Side-chain swaps in a minibinder against a c-type cytochrome

The target is a c-type cytochrome from Desulfocapsaceae, and the binder is a helical miniprotein of 64 residues.

Target sequence: MLLSLKKYAQHILTGACVAVAISGIAMAHEWMAPKDAAAVKNPVNLTKESSANGKAVFLDNCSACHGENAEGLNAQEAGQRSNTPNLKKRLATHSDGDFFWKIKKGRGDMPAFEDNLEEQEIWDVINYLKSEN

Starting binder sequence: MSAREEAERIIEEFLGSPLKRPSFRRHAPRLLRRAAATPDPEERARFLAAHRRLYRLYLREKRS

The two are predicted to dock like this:
């Protein structure tokens, strides 16, 4: 009777500690735009013309690392230190403003495009990615 | 021309230009387009590595 209660208490305490540690690690690794930047609304209407221009810009500038269908590539295929994300999947959890800021400013192996692409072209890429969902 | 030779020539064209921002806008996309058009993983990786090098060279110029 007494030995059973001690076993039960030890299992409960151990389980709780592991769950908390895992949650903290996951939150620390996510690349997040500043709140102000993420809140910026896409000023370019989602039209066939915008999406067609965005497709051309994406294929020329993004597909080598993110795949022709924006599906992401493993690190070796992308020529990067880590896997590139599936951008279509990211659209479900990230705003247009978040995408715009990240493409414009870059981080680590993702280069900044602010000096290479006009803001219209970056919004057109985002519209292309939205039209493929 | 090999991927290595082509990539080095594009970097040399960038470095030889007196106006770095226009040169970057012209030459950086060439490397990314070549990577996208290259099915062999090793040759593709050479174009992507060249793009990273050109980008880092441009960032140095931008700071100065």
């Amino acid at each position: 009777m007494l030995l059973s209660l001690k076993k039960y208490a030890q299992h409960i305490l151990t389980g709780a500690c592991v769950a908390v540690a895992i949650s903290g690690i996951a939150m620390a690794h996510e690349w997040m735009a500043p709140k102000d930047a993420a809140a910026v609304k896409n000023p370019v209407n989602l039209t066939k013309e915008s999406s067609a221009n965005g497709k051309a810009v994406f294929l020329d500038n993004c597909s080598a690392c993110h795949g022709e269908n924006a599906e992401g590539l493993n690190a070796q295929e992308a020529g990067q230190r880590s896997n590139t994300p599936n951008l279509k999947k990211r659209l479900a959890t990230h705003s247009d403003g978040d995408f715009f800021w990240k493409i414009k400013k870059g981080r680590g192996d993702m280069p900044a495009f602010e000096d290479n692409l006009e803001e219209q072209e970056i919004w057109d890429v985002i519209n292309y990615l939205k039209s493929e969902n | 021309m090999s991927a290595r030779e082509e990539a080095e020539r594009i970097i040399e064209e960038f470095l030889g230009s007196p106006l770095k921002r226009p040169s970057f806008r012209r030459h950086a996309p060439r490397l990314l387009r070549r990577a996208a058009a290259t099915p062999d993983p090793e040759e593709r990786a050479r174009f992507l590595a060249a793009h990273r090098r050109l980008y880092r060279l441009y960032l140095r110029e931008k700071r100065s």

The site on the target includes a helical stretch from Leu59 to Cys65, a segment from Gln76 to Gln80, and an acidic loop from Asp109 to Glu118, followed by Glu121 in a helix. The binder faces it with its second and third helices.

Every structure and every effect on binding described here is computed rather than measured. Each mutant is compared with the baseline, the best design up to that point.

Swapped into the starting design, L48S is predicted to impair binding severely. The binder's Leu48, in the third helix, rests against Ala78 of the target. Serine only grazes that residue and its neighbors, so the likely cause is the loss of nonpolar bulk that fills the space between the proteins.

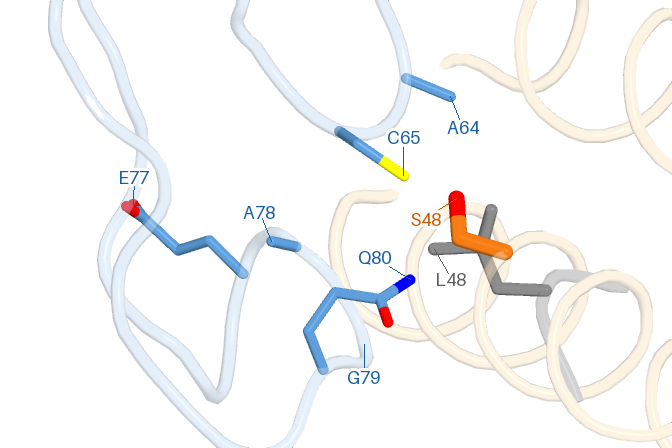
The L48S swap near target Ala64, Cys65 and Ala78, with the old side chain in gray, the new one in orange and target residues in blue. Here and below, any dashes link polar atoms that lie close in one sampled model; the text follows the consensus of the predictions, so the two can differ.

When F24L and Y55L are introduced together, the predicted complex is much weaker. In the baseline, Phe24 of the second helix leans on the target's Asn116, while Tyr55 of the third lies against target Pro111 and hydrogen-bonds to the Ala112 backbone. Leucine offers neither a ring nor a hydrogen bond. The mutant has no reliable placement on the target, and the blame cannot be divided between the swaps.

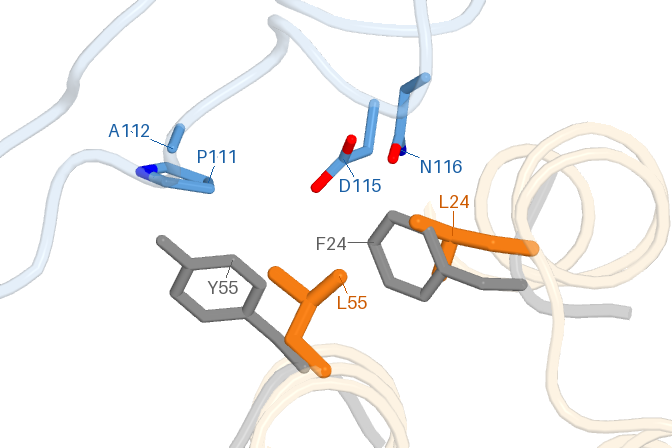
F24L and Y55L with target Pro111, Ala112, Asp115 and Asn116.

Computed against the baseline, A36Y is strongly negative for binding. Ala36, in the binder's second helix, sits at the fringe of target Leu59, Ser63 and Ala64. With tyrosine there, no dependable complex emerges. A light contact need not mean spare room, and the ring may simply be too large.

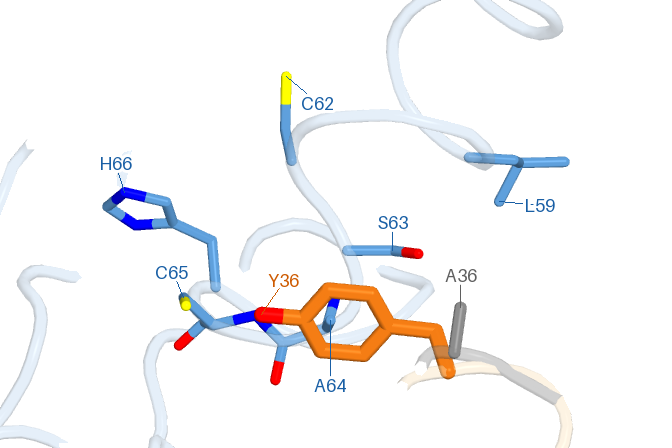
A36Y overlaid on the baseline pose, near target Leu59, Ser63 and Ala64.

For P29Q, the calculation gives much weaker binding. Pro29 of the second helix sits against the target's Asn116. Glutamine could in principle hydrogen-bond to that amide, yet the mutant finds no convincing position, and the contacts do not reveal why.

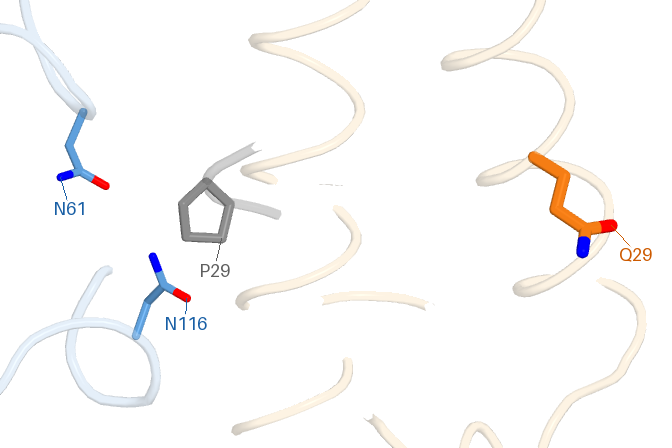
P29Q overlaid on the baseline pose, near target Asn61 and Asn116.

Bearing F24Y, the binder is predicted to hold the target more strongly. Tyrosine lies against target Asn116 just as phenylalanine does. Its hydroxyl may suit this polar loop, although no new hydrogen bond appears to account for the gain. This mutant becomes the baseline.

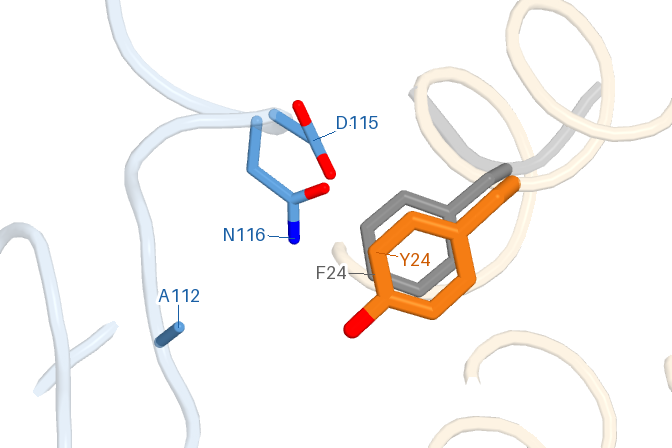
F24Y beside target Ala112, Asp115 and Asn116.

P29R, in the second helix, heavily disfavors binding in the model. In the new baseline, Pro29 only brushes the target's Asp60, Asn61 and Asn116. A positive charge looks reasonable so near acidic residues, but the mutant cannot be placed with confidence, leaving the reason unclear.

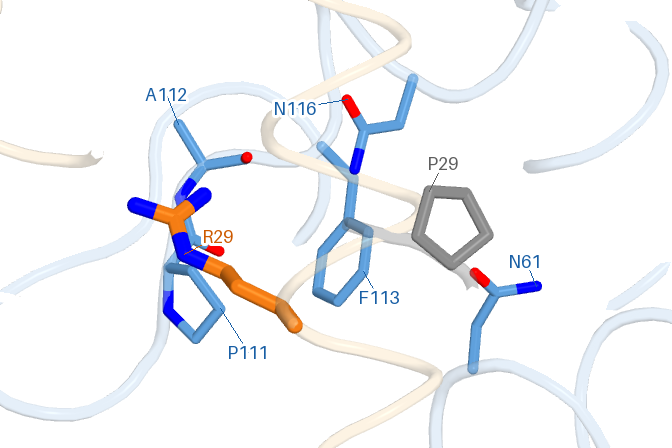
P29R overlaid on the baseline pose, near target Asn61, Phe113 and Asn116.

Swapped into the baseline together, P29R and Y55E boost predicted binding. Where proline makes only glancing contact, Arg29 hydrogen-bonds to both the side chain and backbone of target Asn116 and forms a salt bridge with Glu121. Glu55 preserves tyrosine's contact with target Pro111 and its hydrogen bond to the Ala112 backbone. Nearby, the binder's Tyr24 shifts from Asn116 to Asp115, while its Arg25 moves from Asp115 toward Asn116 and Glu118.

Since P29R alone fares so poorly, its value evidently depends on position 55. Perhaps glutamate lets the helices settle where the arginine can reach its partners. Y55E is not tried alone, so the gain belongs to the pair, and both swaps are carried forward.

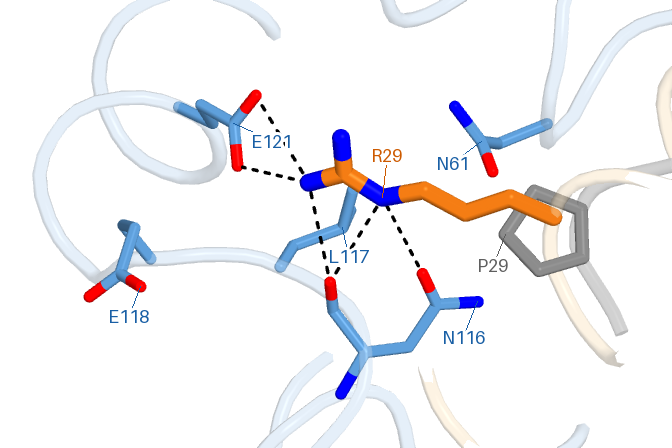
The P29R swap of the double mutant, with target Asn116, Glu118 and Glu121.

When A35V is introduced, the modelled complex is far weaker. Ala35, in the second helix, lightly touches the target's Ala64, and the valine mutant has no trustworthy pose. Valine branches close to the backbone and suits helices less well than alanine, so crowding or helix strain could be responsible.

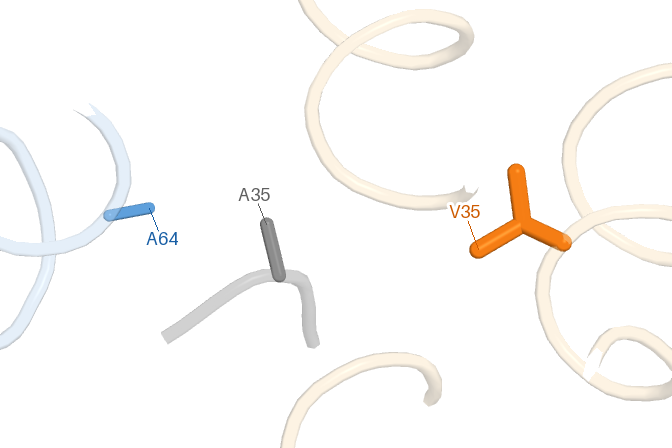
A35V overlaid on the baseline pose, near target Ala64.

Computed against the baseline, Y24N with Y58R is sharply negative for binding. Tyr24 in the second helix and Tyr58 in the third both press on target Asp115, and Tyr58 also hydrogen-bonds to it. Arginine might seem a natural partner for aspartate, but no reliable complex forms. Losing the rings around Asp115 is a plausible cause, though neither swap is isolated.

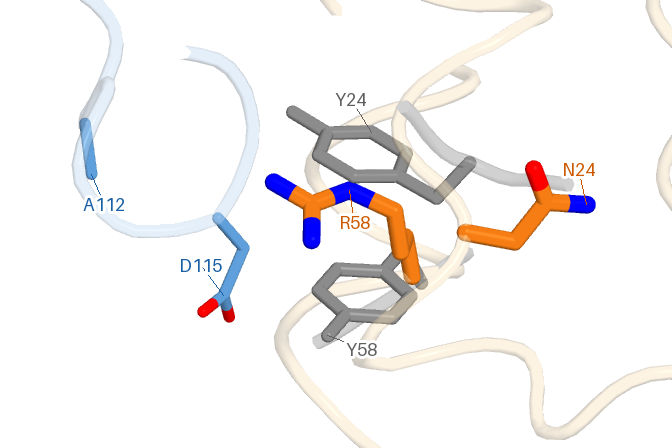
Y24N and Y58R overlaid on the baseline pose, near target Ala112 and Asp115.

For R25K, computed binding is essentially unaltered. Arg25, in the second helix, lies against target Asn116 and Glu118, hydrogen-bonds to the Asn116 backbone and pairs with Glu118 and Glu121. Lysine keeps the contact with Asn116 and the salt bridge to Glu118 but gives up the rest, suggesting that a long, positive side chain is enough here. The baseline keeps arginine.

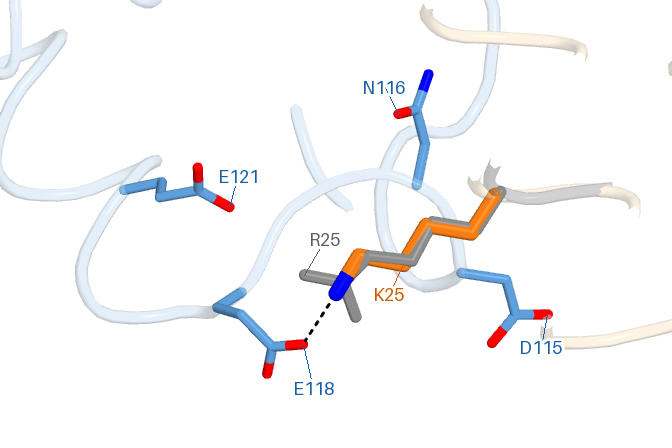
R25K with target Asn116, Glu118 and Glu121.

Bearing R44E, the binder is expected to bind far less strongly. Arg44, in the third helix, donates a hydrogen bond to the backbone of target Glu77. Glutamate cannot do this and brings a negative charge near an acidic residue, which may be why the mutant lacks a credible pose.

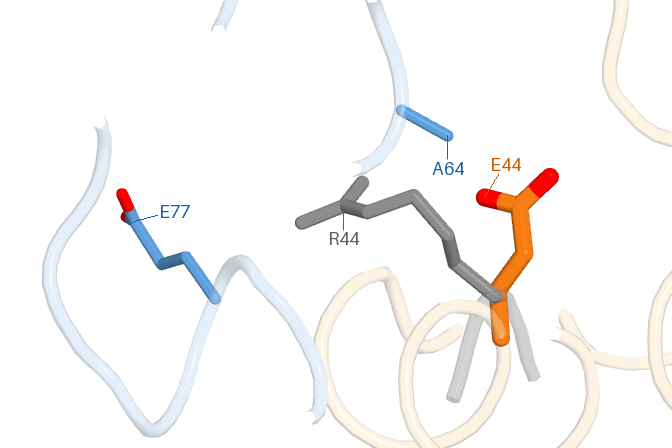
R44E overlaid on the baseline pose, near target Ala64 and Glu77.

P41V, in the third helix, favors binding in the model. Pro41 has no consistent contact with the target, whereas valine rests against target Gln76. The binder's Arg44 also settles against Ala64, while its Arg25 stops leaning on Glu118. The added packing at this end of the interface probably explains the gain, and the swap joins the baseline.

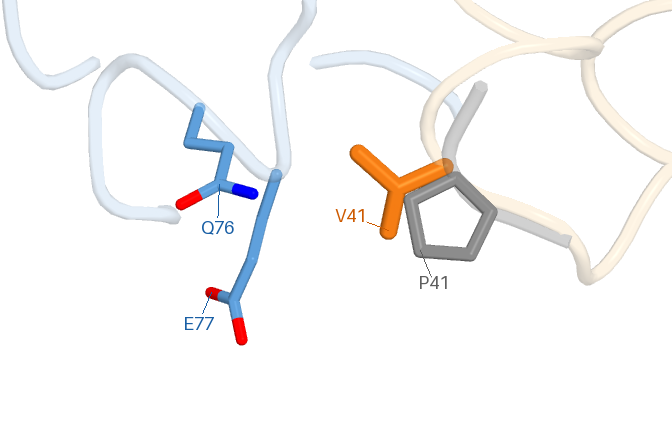
P41V beside target Gln76 and Glu77.

Swapped into this baseline, R44Y greatly impairs predicted binding. Arg44 now both lies along target Ala64 and bonds to the Glu77 backbone, while the tyrosine mutant cannot be positioned reliably. Tyrosine is large and can donate a hydrogen bond, but it presumably lacks the flexible reach or the charge needed here.

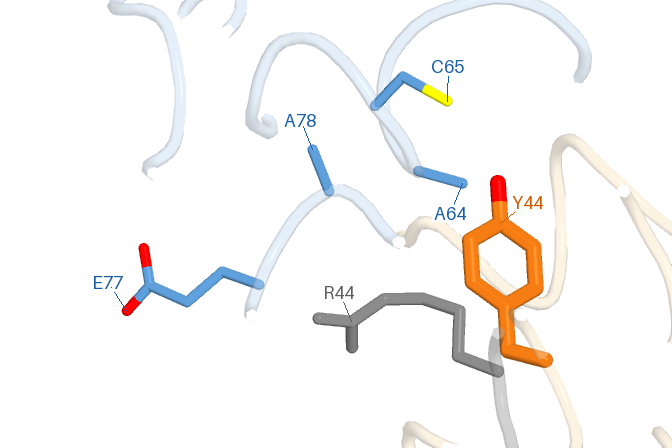
R44Y overlaid on the baseline pose, near target Ala64, Glu77 and Ala78.

When A35Q is introduced, the computed complex is much weaker. The light touch of the binder's Ala35 on target Ala64 again gives way to an uncertain placement. Glutamine is comfortable in helices, so lack of room explains this and the valine result better than helix strain does.

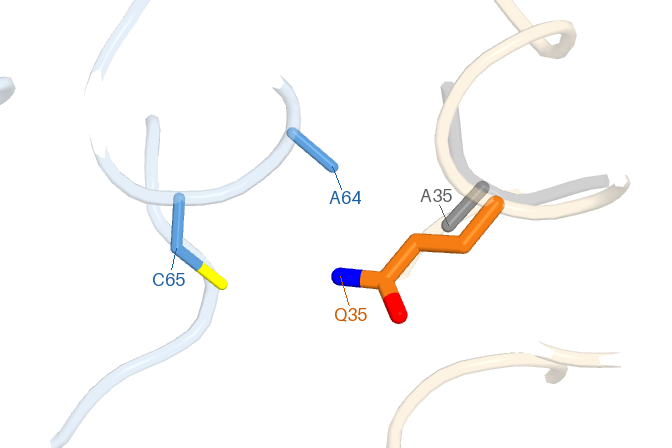
A35Q beside target Ala64 and Cys65.

Computed against the baseline, Y58F with K62E is negative for binding. Both positions lie late in the third helix, facing target Asp115. Phe58 keeps the ring contact but loses tyrosine's hydrogen bond, and Glu62 loses lysine's salt bridge and makes no lasting contact. The binder's Arg21 also stops packing against Asp115, though Arg25 regains its contact with Glu118. Thinner support for Asp115 is the likely cause, with each swap's share unknown.

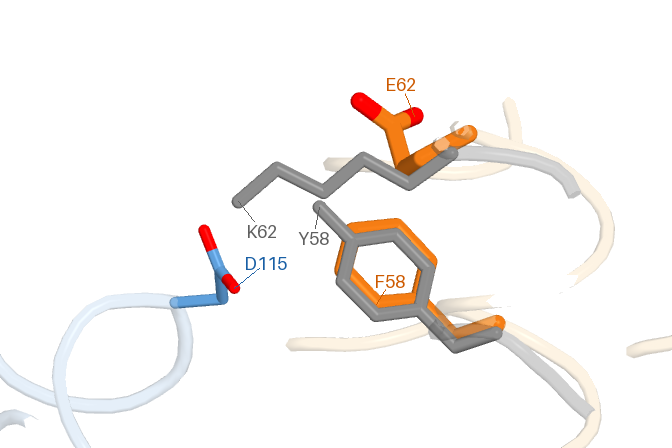
Y58F and K62E with target Asp115.

For H51I, the prediction is far weaker binding. His51, midway along the third helix, sits against the target's Pro111, and the isoleucine mutant yields no dependable complex. Flat rings often pack well on proline, and a branched side chain may be a poor substitute despite being more hydrophobic.

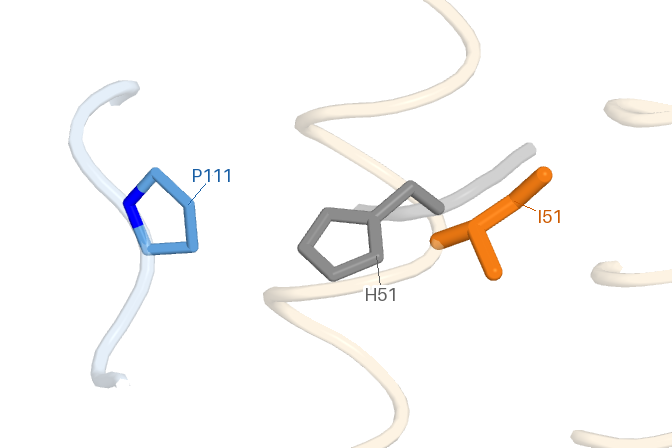
H51I overlaid on the baseline pose, near target Pro111.

Bearing R44V, the binder is predicted to bind much less strongly, again without a reliable pose. Valine is short and nonpolar, so it is unlikely to reproduce arginine's contact with target Ala64 and cannot bond to the Glu77 backbone. Together with glutamate and tyrosine, it points to a need for a long, positive hydrogen-bond donor at binder position 44.

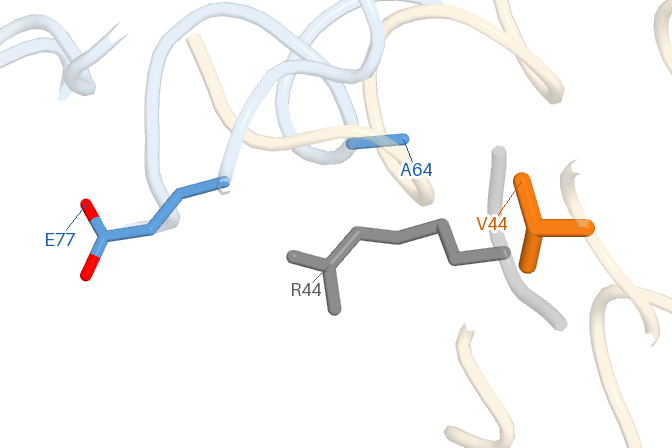
R44V overlaid on the baseline pose, near target Ala64 and Glu77.

E55R, in the third helix, strongly disfavors modelled binding. Glu55 lies against target Pro111 and bonds to the Ala112 backbone, whereas Arg55 pairs with Glu121 in a shifted pose. The binder's Arg21 loses its salt bridge with Asp115, and Arg29 loses its hydrogen bonds to Asn116. The new salt bridge apparently comes at the expense of a more valuable network.

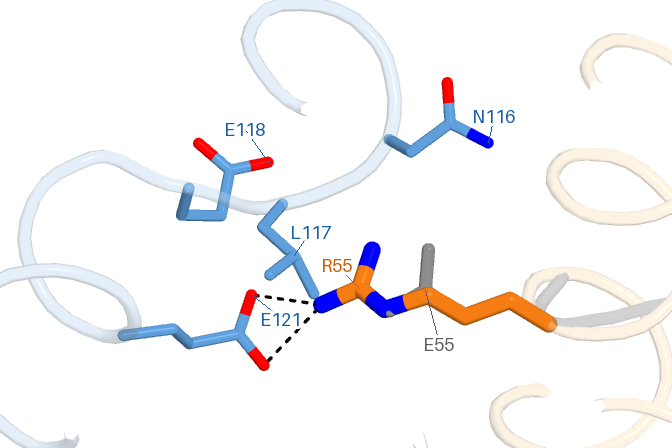
E55R with the earlier binder overlaid on the new pose, near target Asn116, Glu118 and Glu121.

The best design overall carries F24Y, P29R, P41V and Y55E. It has a confidently modelled interface and is predicted to bind far better than the starting design.

Final binder sequence: MSAREEAERIIEEFLGSPLKRPSYRRHARRLLRRAAATPDVEERARFLAAHRRLERLYLREKRS

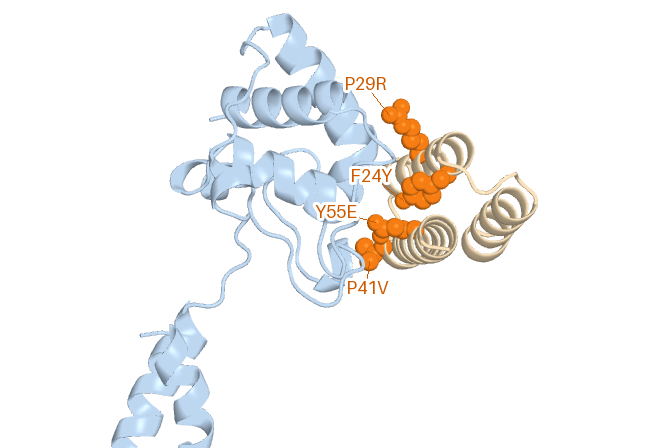
The final complex, with the target in pale blue, the binder in pale orange and the side chains changed from the start as orange spheres.

The predictions favor a binder that surrounds the target's acidic loop with positive charges and hydrogen-bond donors. Target Asp115 is held by the binder's Arg21, Tyr24, Tyr58 and Lys62. Target Asn116 is met by Arg25, for which lysine serves about as well, and by Arg29, which also reaches Glu121 and is favored only alongside Glu55. That glutamate and the ring of His51 cover target Pro111.

Across the rest of the site, the predictions favor nonpolar bulk at binder position 48, valine at 41 against target Gln76, and arginine at 44 between target Ala64 and the Glu77 backbone. The binder's Leu32, Arg33 and Arg52 also make contacts, but no mutant tests them.

The changes to avoid are enlarging the binder's Ala35 or Ala36, replacing Arg44 or His51, shrinking Leu48, and stripping away the partners of target Asp115. Adding positive charge indiscriminately is also disfavored, as arginine at position 55 shows: even on this acidic surface, a charge seems to help only where it fits the surrounding contacts.